Substitutions in a minibinder against FliT

The target is the flagellar protein FliT from Bacillaceae.

Target sequence: MNRLLPIYQLTESMKLLLLQDITLNNREEIIRLFHEKMEERGKLLEAMVPPYTEEEDELGRIVVQMNQEIEKKMNRLFMDLKNEMKQVQQQKKSTTSYSNPYKNVQGLDGMFLDQKK

Starting binder sequence: SDEDRDYFRERYGLGSKEAAIRRAKEQLREGREVLNGPDDEEKLFSDEEAEEIFMKRFAPFFNMRGLTDAEVREVIREVLAEQ

In silico complex, binder last:
């Protein structure tokens, strides 16, 4: 019996969760589902003790490859979360300090609000 | 082999909660720099405000790494106290 098979199946489903188009609308659900699978996989991993069979080692290497892909996706997700938090910091600065209204108009043509029709 | 066990442990906590905590600390230090800026002479957020912002923004993500909310909060407090 290959003890890695349920671990492989959970890892594949975790990878597939992160392959979706992650948006602000579905991110919390994806994170929650991923966490549930992660907890279940953690229990299975804690029950495994050496020695491993050759078949288990083969599946284990595939699981490690999938984990590396998962980690890349998680790091990208973390980068998105940092970028959102930067907006919180920028909003706080705007409410406590001067903001430059001409900065946004510059992107259009350098002219300003009082001329707009 | 030991290398195969290291791969499992490194990623998903088979005997390495400490690695998950170290990675979370690294990422929380990045978040601290974003929130307060590199040199923090003008703190925009108290430690209490920052802790709640980090819990709201990052705790679900660190749950994906196998940390409980209590563990995440403790790590956040440690990172914020490093001033």
């Amino acid at each position: 019996m290959n003890r890695l098979l349920p671990i492989y199946q959970l890892t594949e489903s975790m990878k597939l969760l992160l392959l979706q188009d992650i948006t602000l609308n579905n991110r919390e659900e994806i994170i929650r589902l991923f966490h549930e699978k992660m907890e279940e996989r953690g229990k299975l991993l804690e029950a495994m003790v050496p020695p491993y069979t050759e078949e288990e080692d083969e599946l284990g290497r595939i699981v490690v490859q999938m984990n590396q892909e998962i980690e890349k996706k998680m790091n990208r997700l973390f980068m998105d979360l940092k970028n959102e938090m930067k907006q919180v910091q920028q909003q706080k600065k705007s409410t406590t300090s001067y903001s430059n209204p001409y900065k946004n108009v510059q992107g259009l043509d350098g002219m300003f609000l009082d001329q707009k029709k | 082999s030991d290398e195969d066990r290291d791969y499992f442990r490194e990623r998903y906590g088979l005997g390495s909660k400490e690695a998950a905590i170290r990675r979370a600390k690294e990422q929380l230090r990045e978040g601290r720099e974003v929130l307060n800026g590199p040199d923090d002479e003008e703190k925009l957020f108290s430690d209490e405000e920052a802790e709640e912002i980090f819990m709201k923004r990052f705790a679900p993500f660190f749950n994906m790494r196998g940390l409980t909310d209590a563990e995440v909060r403790e790590v956040i407090r440690e990172v914020l106290a490093e001033q």

Every structure and outcome here is a computed prediction, and nothing is measured in the laboratory.

1. What does R5E+Y12F+F61L do to the starting binder? Its Arg5 has no lasting partner, Tyr12 grazes target Leu45, and Phe61 nestles among target Met74, Leu77, Phe78 and Leu81. The design scores below the start, which remains the incumbent. Glu5 brushes the target and Phe12 finds a hydrophobic patch, but Leu61 loses target Leu77 and Leu81, a loss that may outweigh those gains.

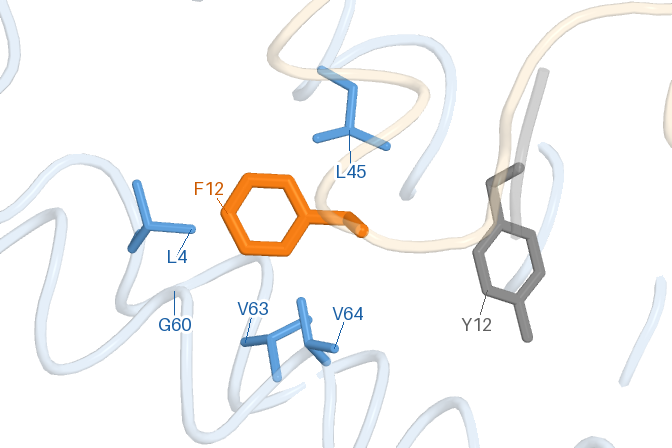
Y12F, with the old side chain overlaid in gray, the new one in orange, and target Leu4, Leu45, Gly60, Val63 and Val64 in blue. These views use one predicted model apiece and draw its polar contacts as dashes; the text goes by what most predictions agree on, which may be fewer bonds.

2. How does R23H fare, where binder Arg23 hydrogen-bonds to target Asn75? It is predicted to destabilize the complex greatly. His23 makes no lasting contact, and binder Gln27 also loses its bond to Asn75. Histidine is probably too short to sustain this polar network.

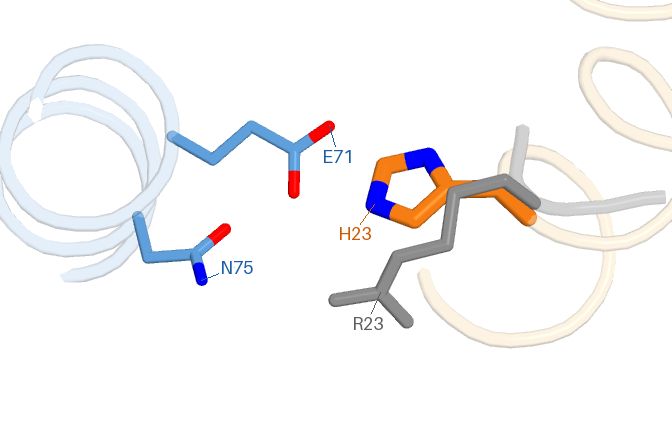
R23H beside target Glu71 and Asn75.

3. What follows from D4N+L44F+R57H? Binder Asp4 is free, Leu44 meets target Gln89, Lys92 and Lys93, and Arg57 forms a salt bridge with target Glu84. The design scores level with the incumbent, which stays. Asn4 grazes target Pro50, Phe44 keeps both lysines, and His57 trades the bridge for contact with target Met85, so gains and losses may cancel.

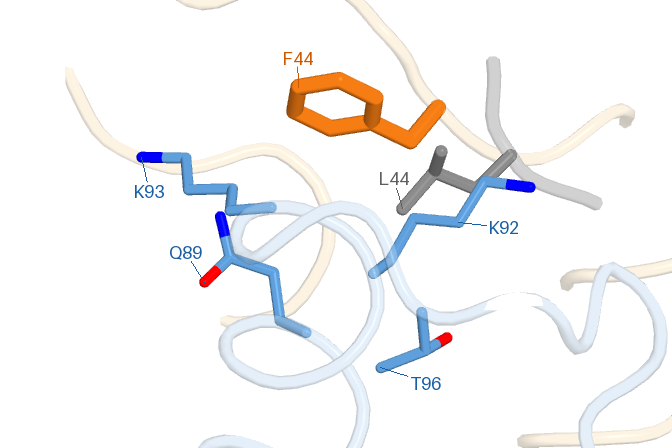
L44F with target Gln89, Lys92, Lys93 and Thr96.

4. What about D4Y+Y7F+L44Y? Of these binder residues, only Leu44 engages the target, at Gln89, Lys92 and Lys93. The calculation disfavors the design. Tyr4 reaches target Tyr52, Phe7 stays free, and Tyr44 lies against target Lys93 and Thr96. Lost hydrogen bonds, from binder position 44 to Lys92 and from binder Arg65 to target Asn75, may contribute.

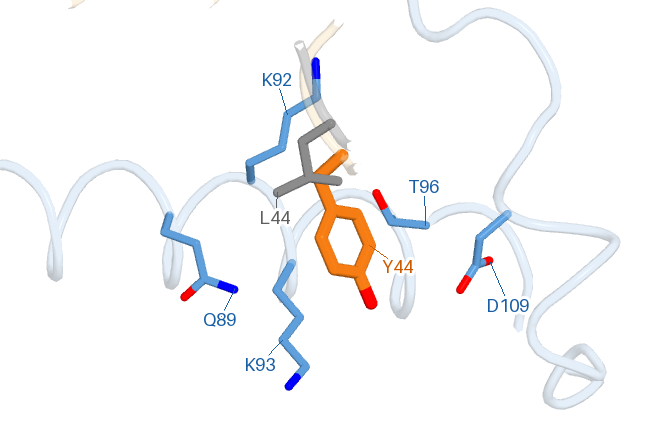
L44Y with target Gln89, Lys92, Lys93 and Thr96.

5. Does N63L matter, given that binder Asn63 rests on target His35? It scores below the incumbent. Leu63 keeps that contact and adds a backbone hydrogen bond to it, but binder Arg65 loses its bond to target Asn75, so the cost may be indirect.

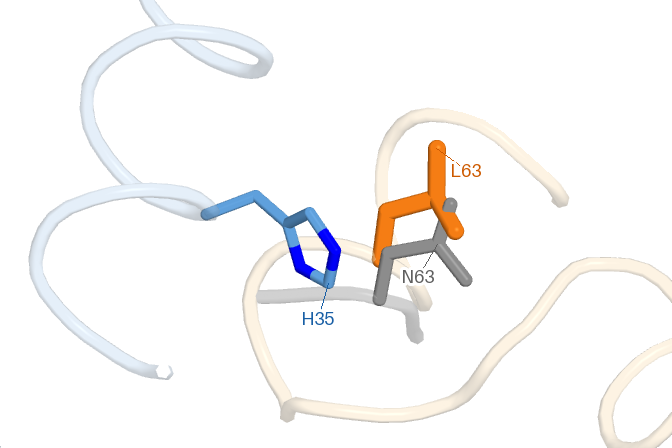
N63L beside target His35.

6. What happens with P60G, where binder Pro60 lies against target Ile31? The substitution is predicted to stabilize the complex, and this design becomes the incumbent. Gly60 only skims Ile31, so added contact is not the explanation. Removing proline may relieve strain in the binder's third helix, which carries much of the interface.

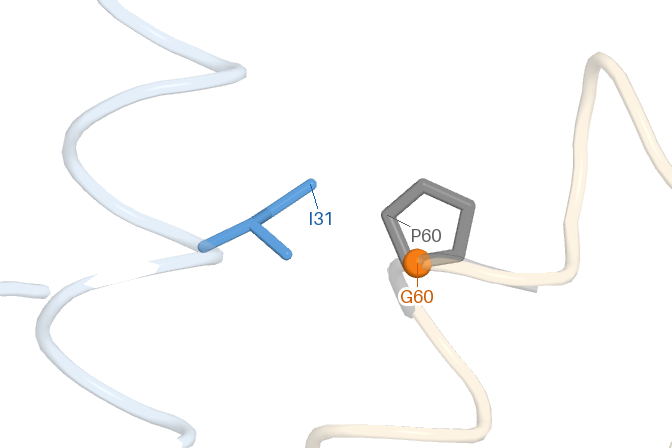
P60G beside target Ile31.

7. How does L14A+N36Y+E49A compare? Binder Leu14 touches target Leu45, Asn36 is free, and Glu49 pairs with target Lys92. The prediction is essentially unchanged, and the incumbent stays. None of the new residues holds the target, though a new salt bridge from binder Glu42 to target Lys93 may compensate.

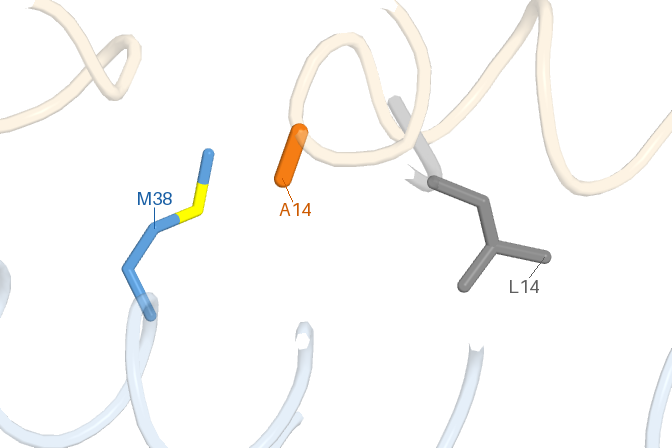
L14A in overlay, near target Met38.

8. What is the effect of Y12F+F58L+R65M? Binder Tyr12 touches target Val64, Phe58 meets target Phe78, Leu81, Lys82 and Met85, and Arg65 engages target Glu71, Met74 and Asn75. The design scores about the same and is not kept. Phe12 adds target Gln68, Leu58 gives up Lys82, and Met65 loses the arginine's salt bridge and hydrogen bond. The contacts do not explain why this costs so little.

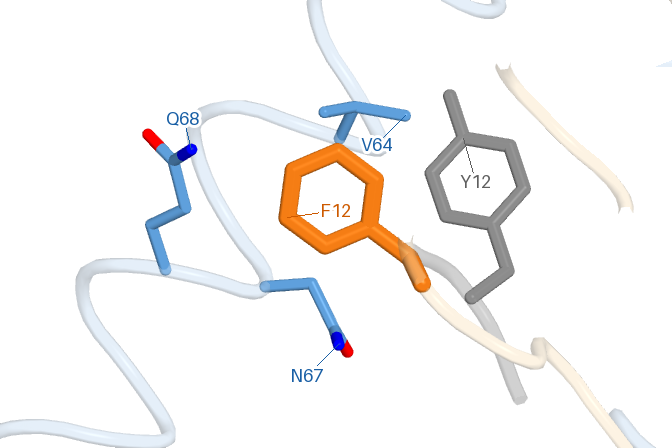
Y12F in overlay, with target Val64, Asn67 and Gln68.

9. What does I53T do, where binder Ile53 leans on target Met85? The calculation neither favors nor disfavors it, so isoleucine stays. Thr53 still reaches Met85, suggesting that a smaller branched side chain suffices.

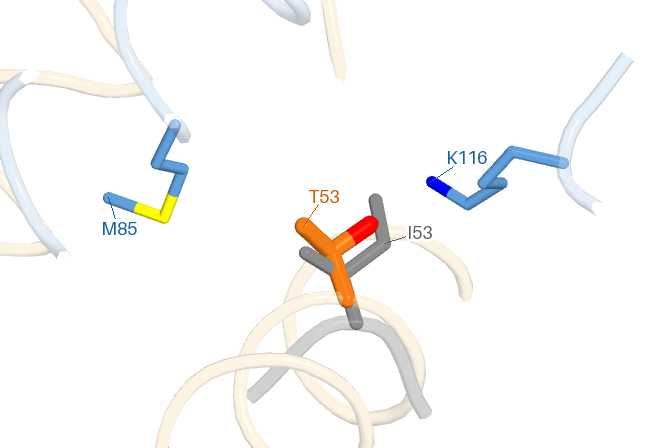
I53T with target Met85 and Lys116.

10. How does E49F+F58L+G60N fare? Binder Glu49 pairs with target Lys92, Phe58 covers the target patch from Phe78 to Met85, and Gly60 skims target Ile31. The design scores far below the incumbent. The binder repositions, with Phe49 meeting target Tyr102, Leu58 keeping only Met85, and Asn60 grazing target Glu28 and Ile31. Binder Leu44 also loses its hold. Reduced packing probably matters, but no single substitution can be blamed.

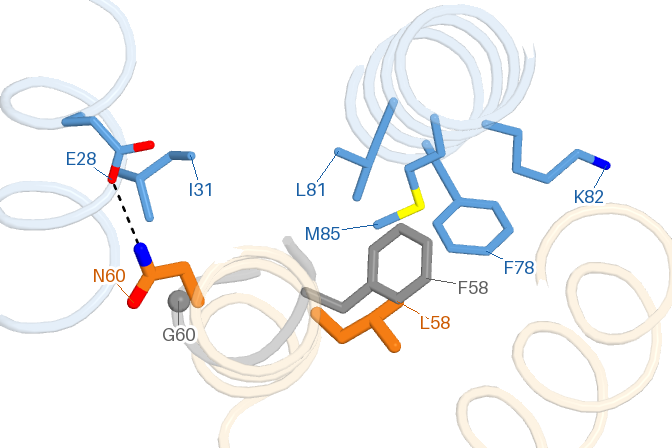
F58L+G60N with target Glu28, Ile31, Phe78, Leu81, Lys82 and Met85.

11. What comes of R5F, where binder Arg5 now rests on target Pro50? The result is a near tie, and the incumbent stands. Phe5 touches target Leu45 instead, apparently exchanging one modest contact for another.

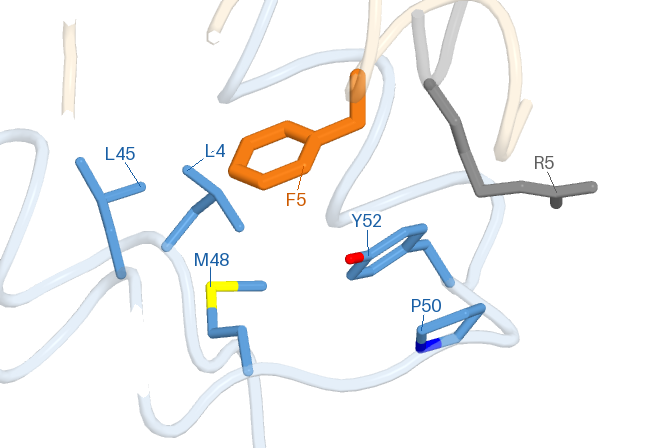
R5F with target Leu4, Leu45, Met48, Pro50 and Tyr52.

12. And F8W, where binder Phe8 contacts target Leu4, Gly60 and Val64? It scores on a par with the incumbent and is set aside. Trp8 lies against target Tyr52 and Asp57, suggesting that this surface can seat an aromatic ring in more than one way.

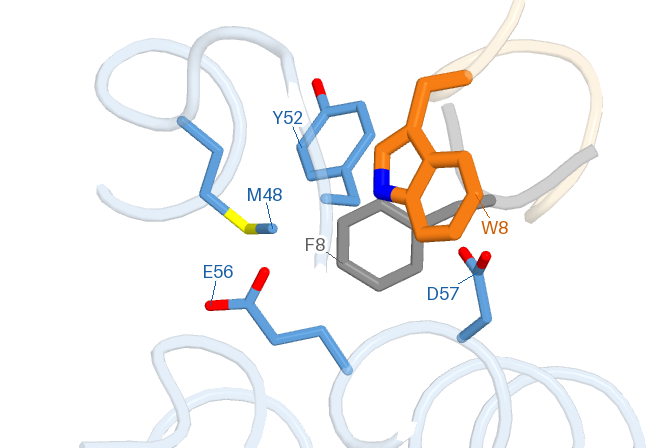
F8W in overlay, with target Met48, Tyr52, Glu56 and Asp57.

13. Does N36D make a difference, when binder Asn36 has no regular target partner? Predicted stability hardly moves, and asparagine stays. Asp36 also makes no lasting contact, which probably explains why the added charge is tolerated.

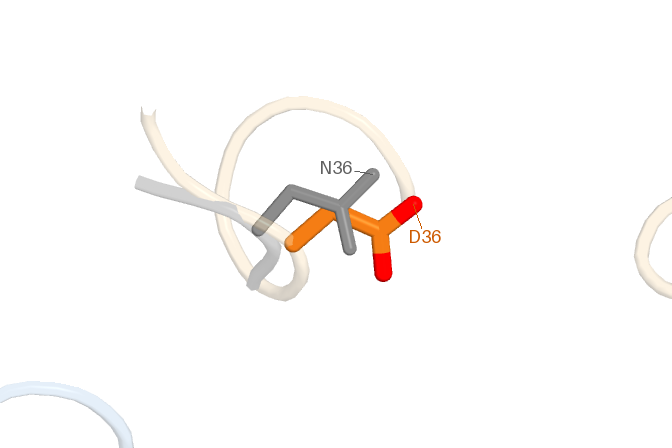
N36D, with no target residue near enough to draw.

14. What does M64F do, where binder Met64 sits among target Ile31, Phe34, Met74 and Leu77? It is strongly disfavored by the calculation. The binder moves, and Phe64 keeps only Phe34 of those partners while meeting target Met14, Met38, Asn67 and Ile70. A rigid ring probably cannot fit where flexible methionine does.

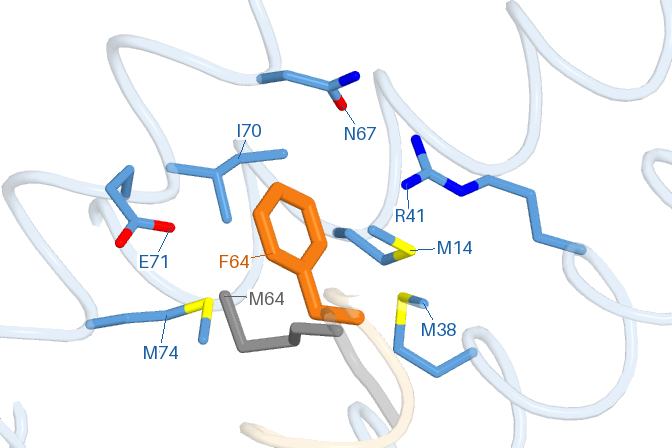
M64F in overlay, with target Met14, Met38, Asn67, Ile70 and Met74.

15. How does G31A+D47N+F58L compare? Binder Gly31 grazes target Lys82 and Met85, Asp47 is free, and Phe58 touches target Phe78, Leu81, Lys82 and Met85. The design scores above the incumbent and replaces it. Ala31 settles against Met85, Asn47 stays free, and Leu58 retains all but Lys82. Alanine may both fill a gap and steady its helix, though its share of the gain is not isolated.

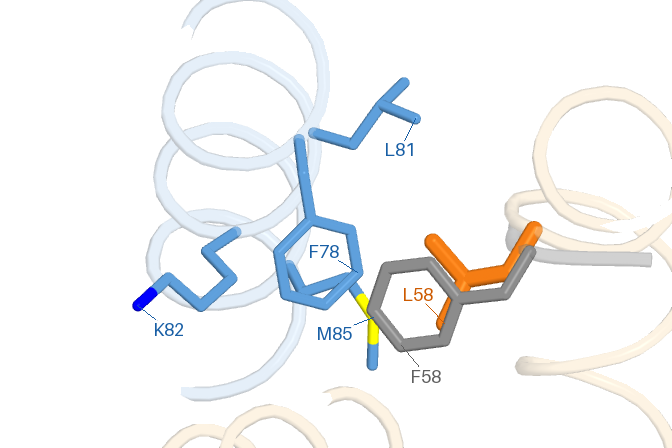
F58L with target Phe78, Leu81, Lys82 and Met85.

16. What follows from R5K+F8I+R23Q? Binder Arg5 now bonds to the backbone of target Glu46, Phe8 touches target Leu4, Leu45 and Tyr52, and Arg23 links target Glu71 and Asn75. The combination is predicted to destabilize the complex severely. In an altered pose, Lys5 merely rests on Glu46, Ile8 meets target Met48 and Tyr52, and Gln23 scarcely reaches Asn75. Lost polar bonds and changed packing could both contribute.

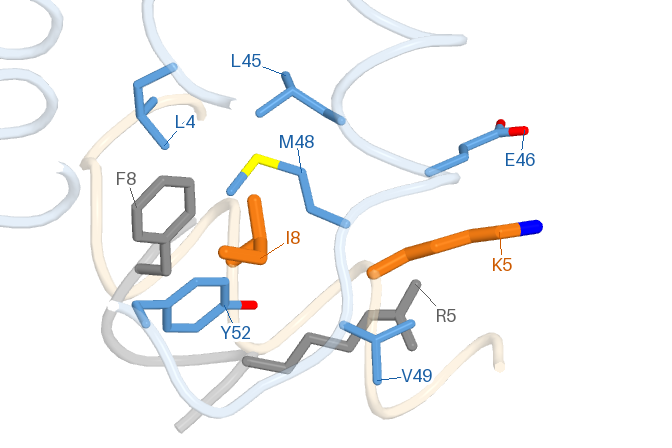
R5K+F8I with target Leu4, Leu45, Glu46, Met48 and Tyr52.

17. What does F8I do alone, replacing the binder ring that touches target Leu4, Leu45 and Tyr52? It scores far below the incumbent. Ile8 keeps Leu45 and Tyr52 but exchanges Leu4 for target Met48. Since tryptophan is tolerated in design 12, this surface probably needs a broad aromatic face more than hydrophobicity alone.

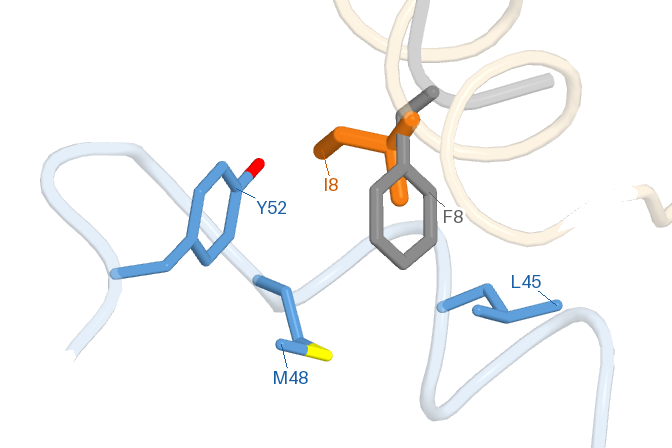
F8I in overlay, with target Leu45, Met48 and Tyr52.

18. What about R65M alone? Binder Arg65 forms a salt bridge with target Glu71, lies along Met74 and hydrogen-bonds to Asn75. The calculation heavily disfavors the substitution. Met65 just brushes target Met38 and Met74, the binder moves, and its Arg23 and Gln27 lose their links to Glu71 and Asn75, respectively. Arginine seems to organize this network, although the neutral result of design 8 suggests that the cost depends on the surrounding sequence.

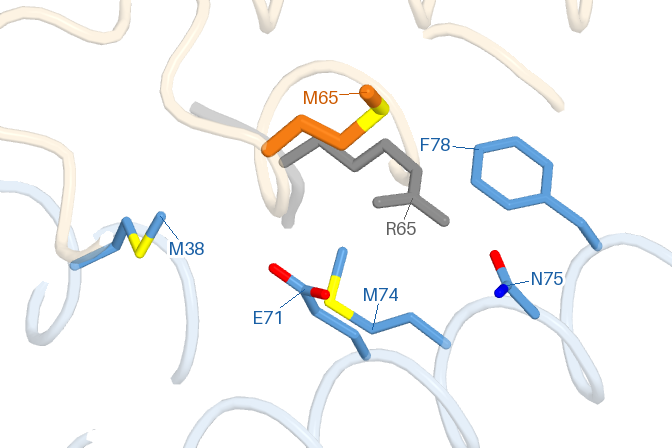
R65M with target Met38, Glu71, Met74, Asn75 and Phe78.

19. How does R65G+A70E+V75A fare? Binder Arg65 holds target Glu71, Met74 and Asn75, while binder Ala70 and Val75 have no target partners. The design scores below the incumbent. Gly65 makes only glancing contact, the other new residues stay free, and binder Arg23 and Gln27 both release Asn75. The weakened polar network is a likely cause, though the accompanying substitutions may also matter.

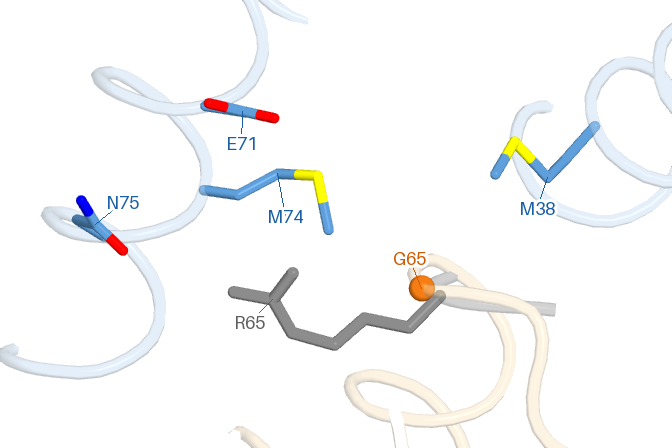
R65G with target Met38, Glu71, Met74 and Asn75.

The best overall is design 15, which carries G31A+D47N+F58L+P60G. It scores above the start, and its interface is predicted with confidence.

Final binder sequence: SDEDRDYFRERYGLGSKEAAIRRAKEQLREAREVLNGPDDEEKLFSNEEAEEIFMKRLAGFFNMRGLTDAEVREVIREVLAEQ

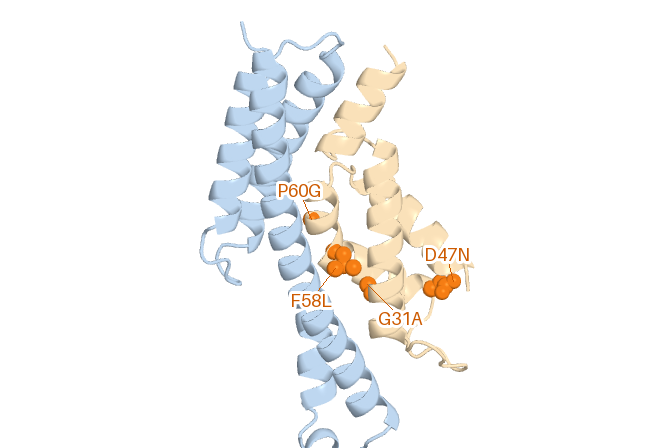
The final complex, with the target in pale blue, the binder in pale orange and the side chains that differ from the start as orange spheres.

Against FliT, the predictions favor a closely fitted hydrophobic center. Binder Leu58, Phe61 and flexible Met64 cover the target face formed by Met74, Leu77, Phe78, Leu81 and Met85. Beside it, they favor long polar side chains, with binder Arg23, Gln27 and Arg65 engaging target Glu71 and Asn75. An aromatic ring suits binder position 8, near target Leu4, Leu45 and Tyr52. Glycine is preferred to proline at binder position 60, while Ala31, Asn47 and Leu58 are supported only as a group.

The predictions tolerate R5F, N36D and I53T in the binder. They argue against shortening either network arginine, or placing phenylalanine at position 64, isoleucine at position 8 or leucine at position 63.